# Nanobody variants against a bacterial arsenate reductase

The target is bacterial arsenate reductase (glutaredoxin).

Target sequence: MSKVTIYHKPTCTTSKKALKKLEEMGIDFDVVKYYETPFTKNKLKGLLKKAGLKPADILRKRAKEYKELDFKNKNYTQDEILSFLVDNPDLIERPIIEKGDKAILARPVEKIDEFLK

Starting nanobody, numbered sequentially along the chain: QVQLQESGGGLVQAGGSLRLSCTTSGFTFSDYGLSWFRQAPGEEREFVGAILLEIDLIAYADSVEGRFTISRDNAKNTFYLQMNSLKTEDTAVYYCARPERPNRMSRNPRAQYVWGQGTQVTVSS

Predicted starting complex, target first:
Amino acid sequence: MSKVTIYHKPTCTTSKKALKKLEEMGIDFDVVKYYETPFTKNKLKGLLKKAGLKPADILRKRAKEYKELDFKNKNYTQDEILSFLVDNPDLIERPIIEKGDKAILARPVEKIDEFLK
Amino acid sequence: QVQLQESGGGLVQAGGSLRLSCTTSGFTFSDYGLSWFRQAPGEEREFVGAILLEIDLIAYADSVEGRFTISRDNAKNTFYLQMNSLKTEDTAVYYCARPERPNRMSRNPRAQYVWGQGTQVTVSS
């Protein structure tokens, strides 16, 4: 059976809703609080590949670091963006749900229904 | 070494209440999920309820929701099941269980757990 993992931010409303939805579905899952157990570069790169996403696709525009790093005016490579995401967890859009060799950014949380069907 | 010790079981009349305790040692209490399961003679272990301690995510089986309440005392490394409005079908050995890995939520009795020894609850009519 493929393990389900949610990469969770406890104070994020969407992340809390996703967590509750997983529990209500009655499936087994692991919770990773990625602020406390940070991604490695290789781990996050692998997770994005599973989701079919580029580093730029999970940039959280509301994060303080988004403005500080001037993403609006700078043309960073995807590898540079990946490094920024690893170094600055608040830049990472959440929650991400992983099952086996697939993953999604569960935003909106209703995506979970089709992903875990 | 990880240990879970249940207590508080006993004989009670239908409609009564009991409070089960699970005292734990050998791991960082707040890092784990903890579950109650029960087993009647000749039956498979049945999920009763669980908590992911660090985030206070609590789940109950449908058959007990509204009657049973999960709580904890972090200072005592102790996990509780308050059982109210008991019915004869609640008669079982109750087990405290911790998933093998931290921050895991599971309702599956066949998943990998560290199990307590169990405490008998008998509800008479």
């Amino acid at each position: 059976m493929s393990k389900v993992t949610i990469y969770h931010k406890p104070t994020c409303t969407t992340s809390k809703k996703a967590l509750k939805k997983l529990e209500e579905m009655g499936i087994d899952f692991d919770v990773v609080k990625y602020y406390e157990t940070p991604f490695t570069k290789n781990k996050l790169k692998g997770l994005l590949k599973k989701a079919g996403l580029k580093p730029a696709d999970i940039l959280r525009k509301r994060a303080k670091e988004y403005k500080e790093l001037d993403f609006k005016n700078k043309n960073y490579t995807q590898d540079e963006i990946l490094s920024f995401l690893v170094d600055n967890p608040d830049l990472i859009e959440r929650p991400i749900i992983e099952k086996g060799d697939k993953a999604i950014l569960a935003r909106p949380v209703e995506k979970i229904d089709e992903f875990l069907k | 070494q990880v240990q879970l010790q249940e207590s508080g079981g006993g004989l009670v009349q239908a409609g009564g209440s009991l409070r089960l305790s699970c005292t734990t040692s050998g791991f960082t209490f707040s890092d784990y999920g903890l579950s109650w399961f029960r087993q009647a003679p000749g039956e498979e272990r049945e999920f009763v309820g669980a908590i992911l301690l660090e985030i206070d995510l609590i789940a109950y089986a449908d058959s007990v929701e509204g009657r049973f309440t999960i709580s904890r005392d972090n200072a005592k490394n102790t996990f509780y099941l308050q059982m109210n409005s008991l019915k004869t079908e609640d008669t079982a050995v109750y087990y405290c269980a911790r998933p093998e890995r931290p921050n895991r939520m599971s309702r599956n009795p066949r998943a990998q757990y560290v199990w307590g020894q169990g405490t008998q609850v008998t509800v008479s009519s």

Every structure and binding outcome here comes from a prediction, and none is measured.

## Trial 1: R104I+M105D+S106A

Q: In the binder's CDR3, Arg104 forms salt bridges with target Asp28 and Asp30, Met105 pairs backbones with target Phe29, and Ser106 hydrogen-bonds to target Asp28. What does R104I+M105D+S106A do?

A: The variant is predicted to bind far more weakly, so the start remains the incumbent. No reliable pose emerges. Removing a positive charge and adding a negative one probably suits the target's aspartates poorly.

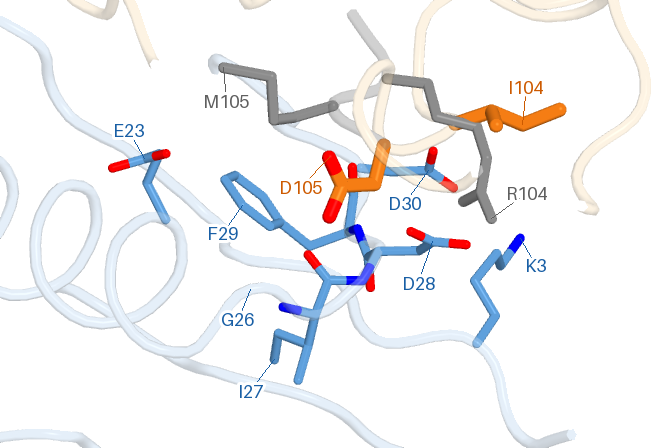
R104I and M105D overlaid on the starting pose near target Asp28, Phe29 and Asp30, with old side chains gray, new ones orange and target residues blue. Throughout, dashed lines are the polar contacts of just the one model drawn; the description keeps to bonds found in a majority of the models.

## Trial 2: G33A+E54F

Q: Binder Gly33 in CDR1 has no stable target contact. Glu54 in CDR2 forms a salt bridge with target Lys33 but lies near target Glu36. How does G33A+E54F fare?

A: The modelled interface improves greatly, and both mutations carry forward. Phe54 rests against target Val31 and makes a backbone hydrogen bond to target Lys33, while Ala33 gains no contact. Nonpolar packing and relief of charge repulsion may explain the gain, though Ala33 could contribute indirectly.

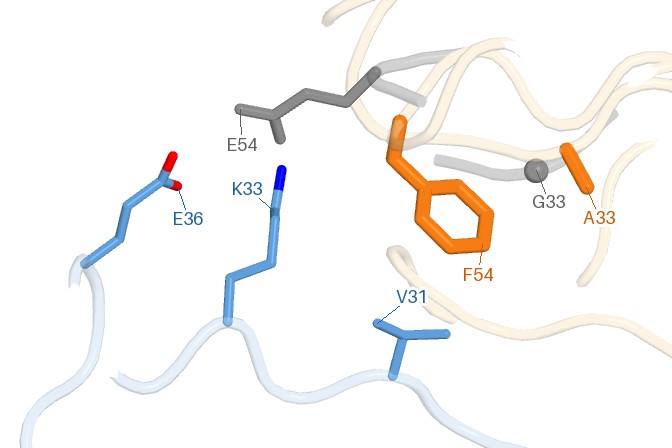
E54F and G33A with target Val31, Lys33 and Glu36.

## Trial 3: I55V+Q112Y

Q: Binder Ile55 in CDR2 touches target Leu19, and Gln112 in CDR3 has no lasting target partner. What follows from I55V+Q112Y?

A: The pair is predicted to be helpful and joins the incumbent. Val55 still touches target Leu19, and binder Leu57 and Met105 pick up contacts with target Leu19 and Glu23, respectively. The smaller valine may let its neighbours settle closer, but neither mutation is tested alone.

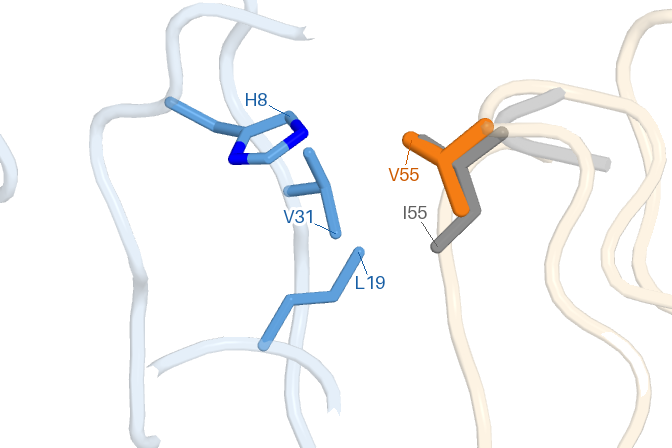
I55V with target His8, Leu19 and Val31.

## Trial 4: P99L+A111G+Y113D

Q: Pro99, Ala111 and Tyr113 in the binder's CDR3 make no persistent target contacts. What is the effect of P99L+A111G+Y113D?

A: The variant is predicted to bind more tightly and becomes the incumbent. The new residues also lack stable contacts, although binder Val55 now reaches target Val31 and binder Arg104 lies against target Asp30. The contacts offer no direct explanation; the loop's shape may have changed.

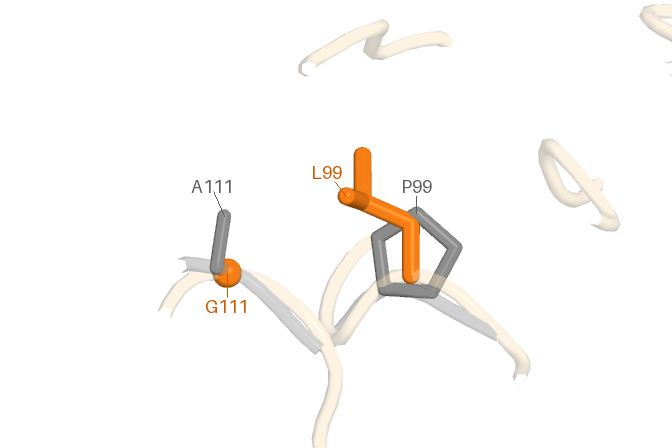
P99L and A111G, with no target residue near enough to draw.

## Trial 5: F54L+R104N+R107G

Q: Binder Phe54 touches target Val31, while Arg104 and Arg107 in CDR3 form salt bridges with target Asp30 and Glu23, respectively. What happens with F54L+R104N+R107G?

A: By the model, this variant is far less likely to bind, and the incumbent stays. Its placement is uncertain. Leucine keeps position 54 nonpolar, so losing both arginines seems the likelier cause.

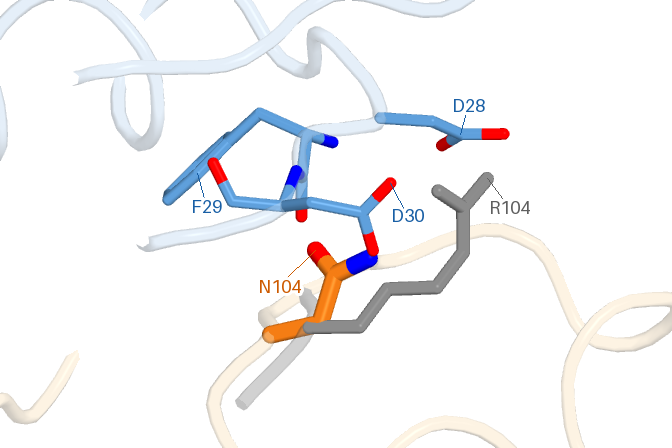
R104N overlaid on the incumbent's pose near target Asp28, Phe29 and Asp30.

## Trial 6: F54K+S106G

Q: Binder Phe54 contacts target Val31 and Lys33, and binder Ser106 hydrogen-bonds to target Asp28. How does F54K+S106G compare?

A: The modelled interface deteriorates sharply, and neither mutation is kept. Lys54 retains the backbone hydrogen bond to target Lys33, but both it and binder Val55 lose target Val31. Gly106 only grazes target Ile27 and Asp28. The lost packing and missing hydroxyl plausibly both matter.

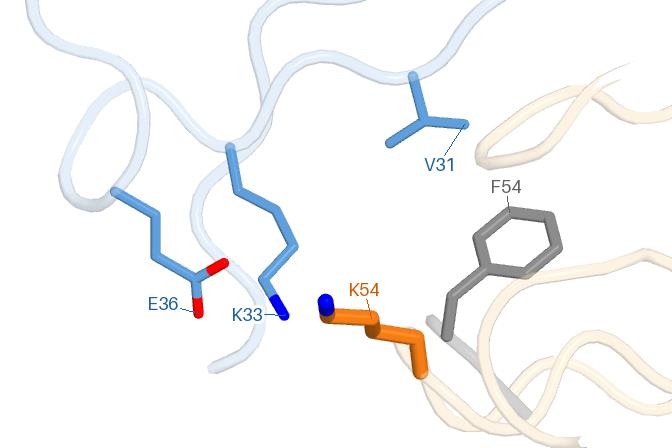
F54K with target Val31, Lys33 and Glu36.

## Trial 7: D31E+A59D+G111A

Q: Binder Ala59 in CDR2 sits against target Glu23, whereas Asp31 in CDR1 and Gly111 in CDR3 lack stable contacts. What does D31E+A59D+G111A do?

A: It is predicted to diminish binding greatly and is dropped. The pose shifts, binder Met105 loses target Glu23, and Asp59 puts a negative charge beside that glutamate. Repulsion is a likely reason, since the other two new residues remain without steady partners.

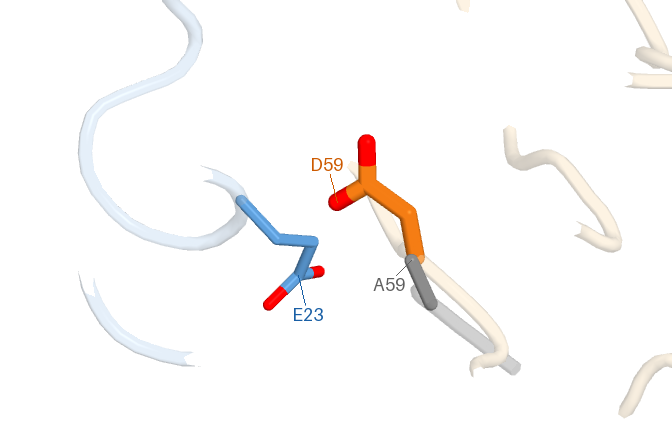
A59D with target Glu23.

## Trial 8: R104Y+M105E

Q: Binder Arg104 pairs with target Asp30, and binder Met105 lies against target Glu23 and Phe29. What comes of R104Y+M105E?

A: The pair is predicted to be very harmful, so the incumbent stands. The model finds no dependable pose. Tyrosine cannot supply arginine's charge, and glutamate probably fits badly on this acidic surface.

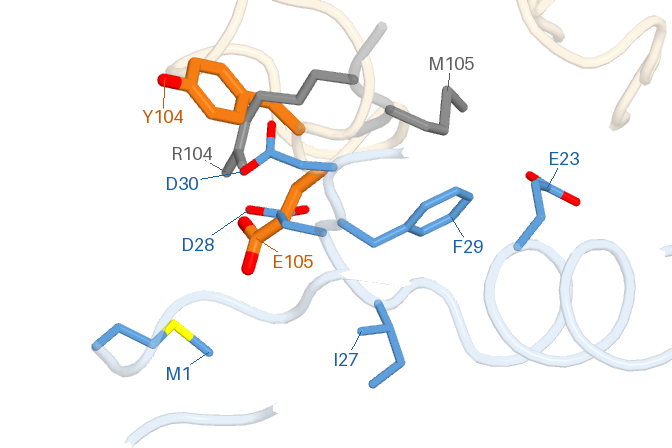
R104Y and M105E overlaid on the incumbent's pose near target Glu23, Phe29 and Asp30.

## Trial 9: A59I+N103K

Q: Binder Ala59 touches target Glu23, and Asn103 in CDR3 pairs backbones with target Val31. How does A59I+N103K fare?

A: The variant is predicted to bind much more weakly and is set aside. Without a trustworthy pose, contacts cannot explain this. Isoleucine may crowd target Glu23, or lysine may disturb the backbone pairing.

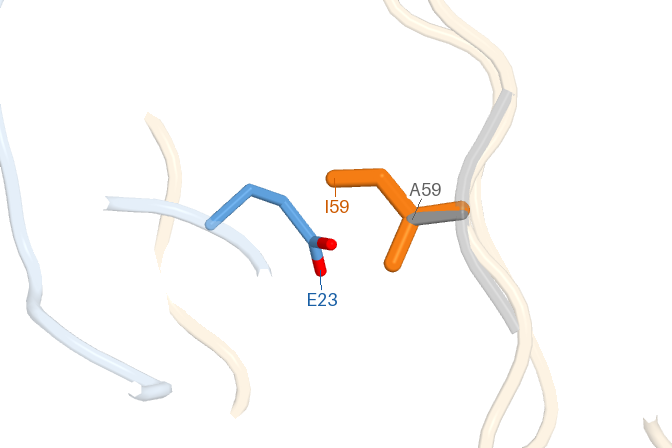
A59I overlaid on the incumbent's pose near target Glu23.

## Trial 10: A59D+R104H+M105Y

Q: Binder Ala59 meets target Glu23, binder Arg104 bridges to target Asp30, and binder Met105 touches target Glu23 and Phe29. What follows from A59D+R104H+M105Y?

A: The modelled interface deteriorates greatly, leaving the incumbent in place. His104 hydrogen-bonds to target Phe29 and Asp30, Tyr105 keeps target Phe29, and CDR2 gains contacts with target Lys20 and Phe29. However, Asp59 sits beside target Glu23, and binder positions 104 and 107 lose their salt bridges. The charge penalties apparently outweigh the added contacts.

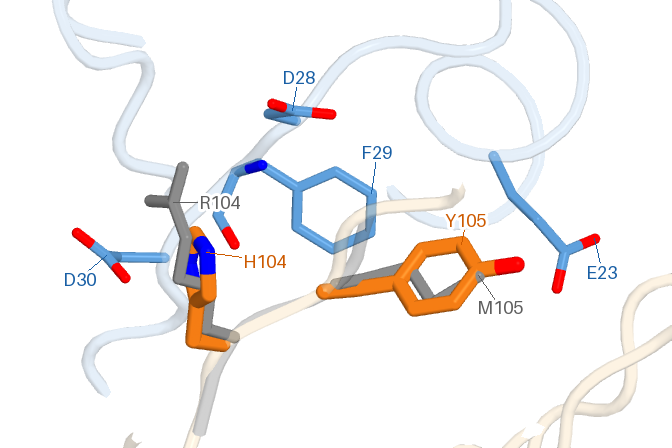
M105Y and R104H with target Glu23, Asp28, Phe29 and Asp30.

## Trial 11: L57D+M105Y+S106I

Q: Binder Leu57 in CDR2 touches target Leu19 and Glu23. In CDR3, Met105 touches target Glu23 and Phe29, and Ser106 hydrogen-bonds to target Asp28. What does L57D+M105Y+S106I do?

A: The variant is much less likely to bind, by the model, and is discarded. Its pose is unresolved. Aspartate probably suits neither a nonpolar leucine nor an acidic glutamate, and isoleucine lacks serine's hydroxyl.

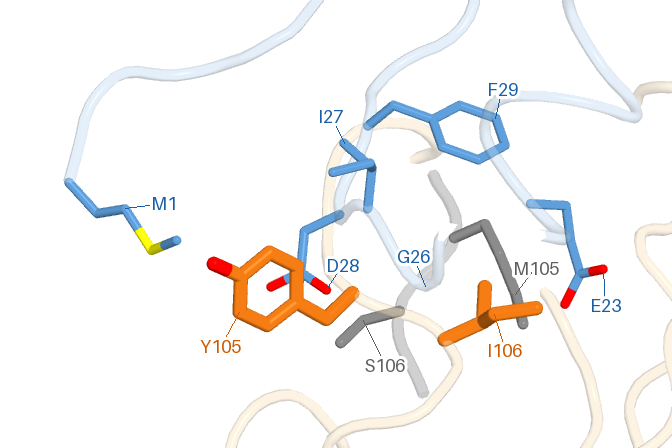
M105Y and S106I overlaid on the incumbent's pose near target Glu23, Asp28 and Phe29.

## Trial 12: V55Q+R104K+M105Y

Q: Binder Val55 touches target Leu19 and Val31. In CDR3, Arg104 engages target Asp30, and Met105 meets target Glu23 and Phe29. What happens with V55Q+R104K+M105Y?

A: These mutations are predicted to diminish binding sharply, and none is kept. The nanobody moves: Gln55 meets target Lys74, Lys104 meets target Asp87, and Tyr105 meets target Glu68, Leu69 and Asn88. A polar glutamine may fit the original nonpolar patch poorly, though all three changes could contribute.

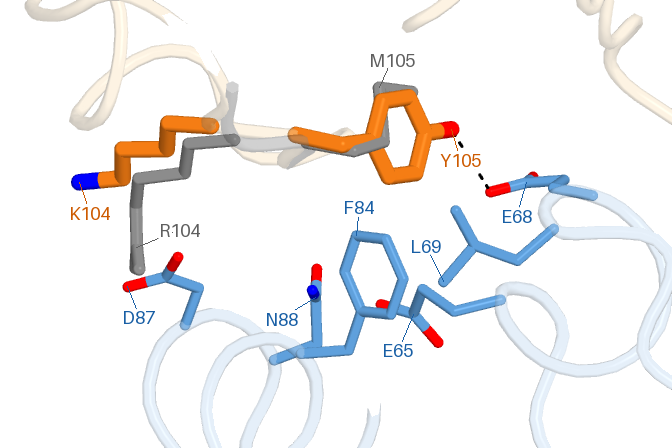
M105Y and R104K near target Glu68, Leu69, Asp87 and Asn88, with the incumbent overlaid on the variant's pose.

## Trial 13: R101N+R104K+R107P

Q: In the binder's CDR3, Arg101 and Arg104 form salt bridges with target Asp30, and Arg107 with target Glu23. Arg101 also lies near the like-charged target Lys3. How does R101N+R104K+R107P compare?

A: It is predicted to bind far more weakly, and the incumbent holds. No clear pose is found. One lysine probably cannot replace three arginines, and proline may distort the loop.

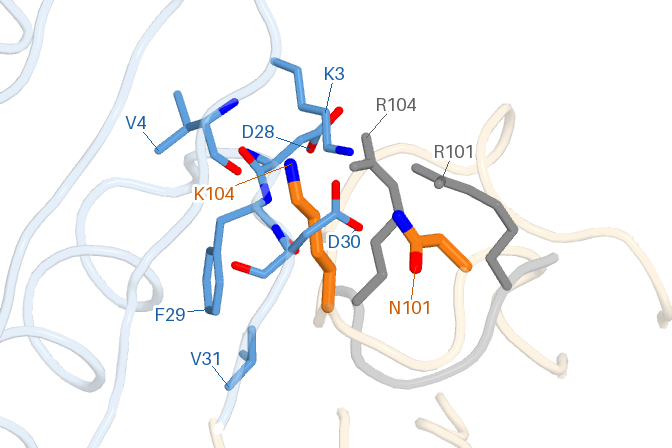
R104K and R101N overlaid on the incumbent's pose near target Lys3, Asp28 and Asp30.

## Trial 14: A59D+R104H

Q: Binder Ala59 touches target Glu23, and binder Arg104 pairs with target Asp30. What does A59D+R104H do with binder Met105 retained?

A: It is predicted to be very harmful and is not adopted. His104 touches target Asp28 and hydrogen-bonds to target Phe29 and Asp30, while Asp59 adjoins target Glu23. Binder positions 104 and 107 again lose their salt bridges, suggesting that the charge changes can account for trial 10 without M105Y.

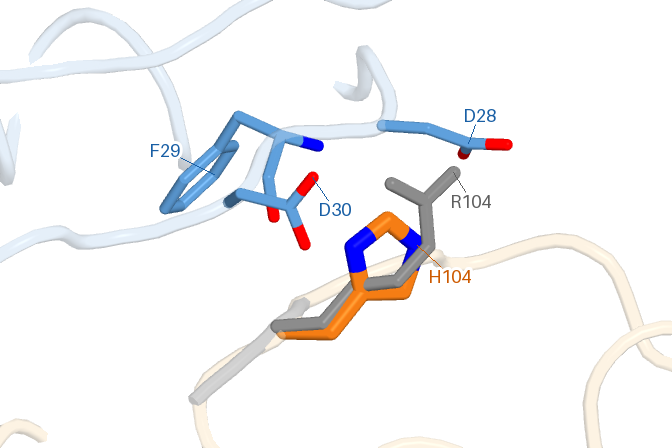
R104H with target Asp28, Phe29 and Asp30.

## Trial 15: V55Q+R104E

Q: Binder Val55 rests on target Leu19 and Val31, and binder Arg104 bridges to target Asp30. What comes of V55Q+R104E?

A: By the model, binding becomes far less likely, so the incumbent remains. The variant cannot be placed reliably. Glu104 would probably repel target Asp30, and Gln55 would bring a polar group to a nonpolar patch.

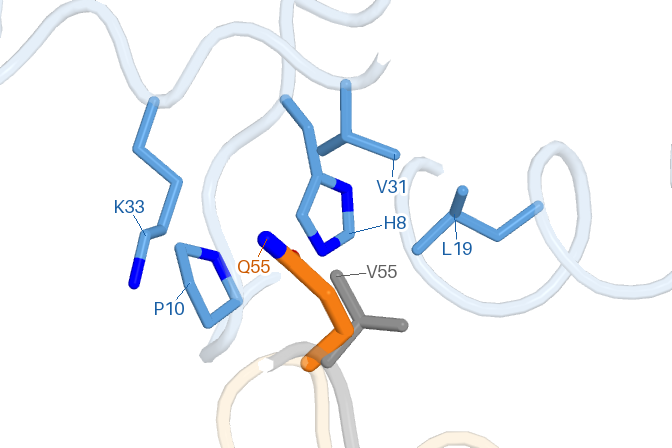
V55Q with target His8, Leu19 and Val31.

## Trial 16: A59D+M105Y

Q: Binder Ala59 and Met105 both touch target Glu23, and Met105 also contacts target Phe29. How does A59D+M105Y fare with binder Arg104 retained?

A: The modelled interface deteriorates greatly, and the pair is dropped. Tyr105 keeps target Phe29, which binder Leu52 now also touches, but loses target Glu23. Asp59 again faces that glutamate. Repulsion fits every A59D variant, although this mutation never appears alone.

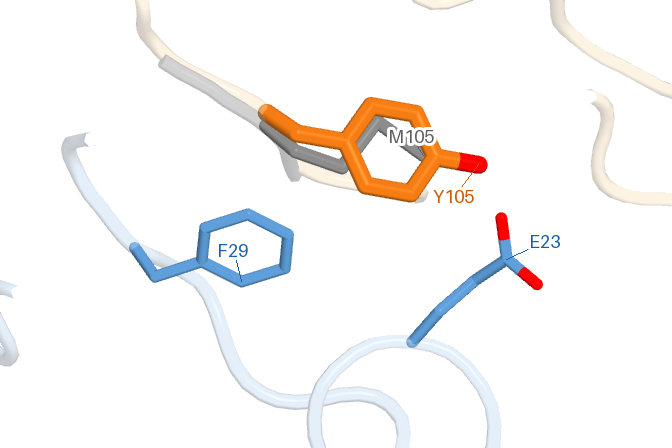
M105Y with target Glu23 and Phe29.

## G33A+E54F+I55V+P99L+A111G+Q112Y+Y113D

The trial 4 variant, which combines the mutations of trials 2, 3 and 4, ranks highest overall and is predicted to bind far more tightly than the start.

Final sequence: QVQLQESGGGLVQAGGSLRLSCTTSGFTFSDYALSWFRQAPGEEREFVGAILLFVDLIAYADSVEGRFTISRDNAKNTFYLQMNSLKTEDTAVYYCARLERPNRMSRNPRGYDVWGQGTQVTVSS

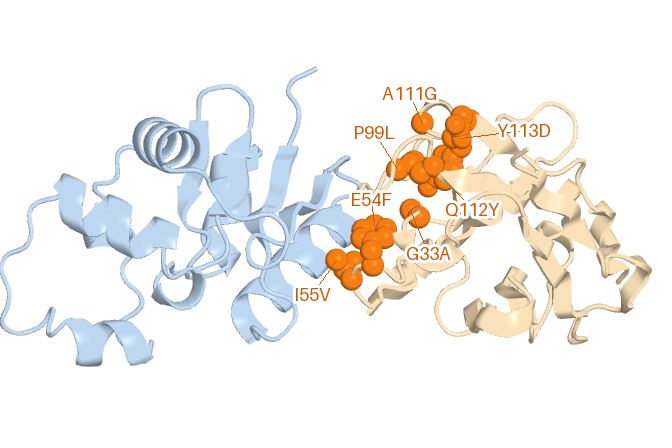
The final complex, with the target pale blue, the binder pale orange and side chains that differ from the start as orange spheres.

In the binder's CDR2, the predictions favor nonpolar side chains: Phe54, Val55 and Leu57 over target Leu19 and Val31, and a small, neutral Ala59 beside target Glu23.

In CDR3, they favor Arg101 and Arg104 facing target Asp30, and Arg107 facing target Glu23. Binder Asn103 and Met105 pair backbones with target Val31 and Phe29, the flexible methionine adds packing, and binder Ser106 offers a small hydrogen-bonding side chain to target Asp28.

Because the mutations come in groups, these individual preferences are inferences. The predictions favor designs that keep the arginines and avoid acidic residues at binder positions 57, 59, 104 and 105, as well as polar or charged ones at 54 and 55.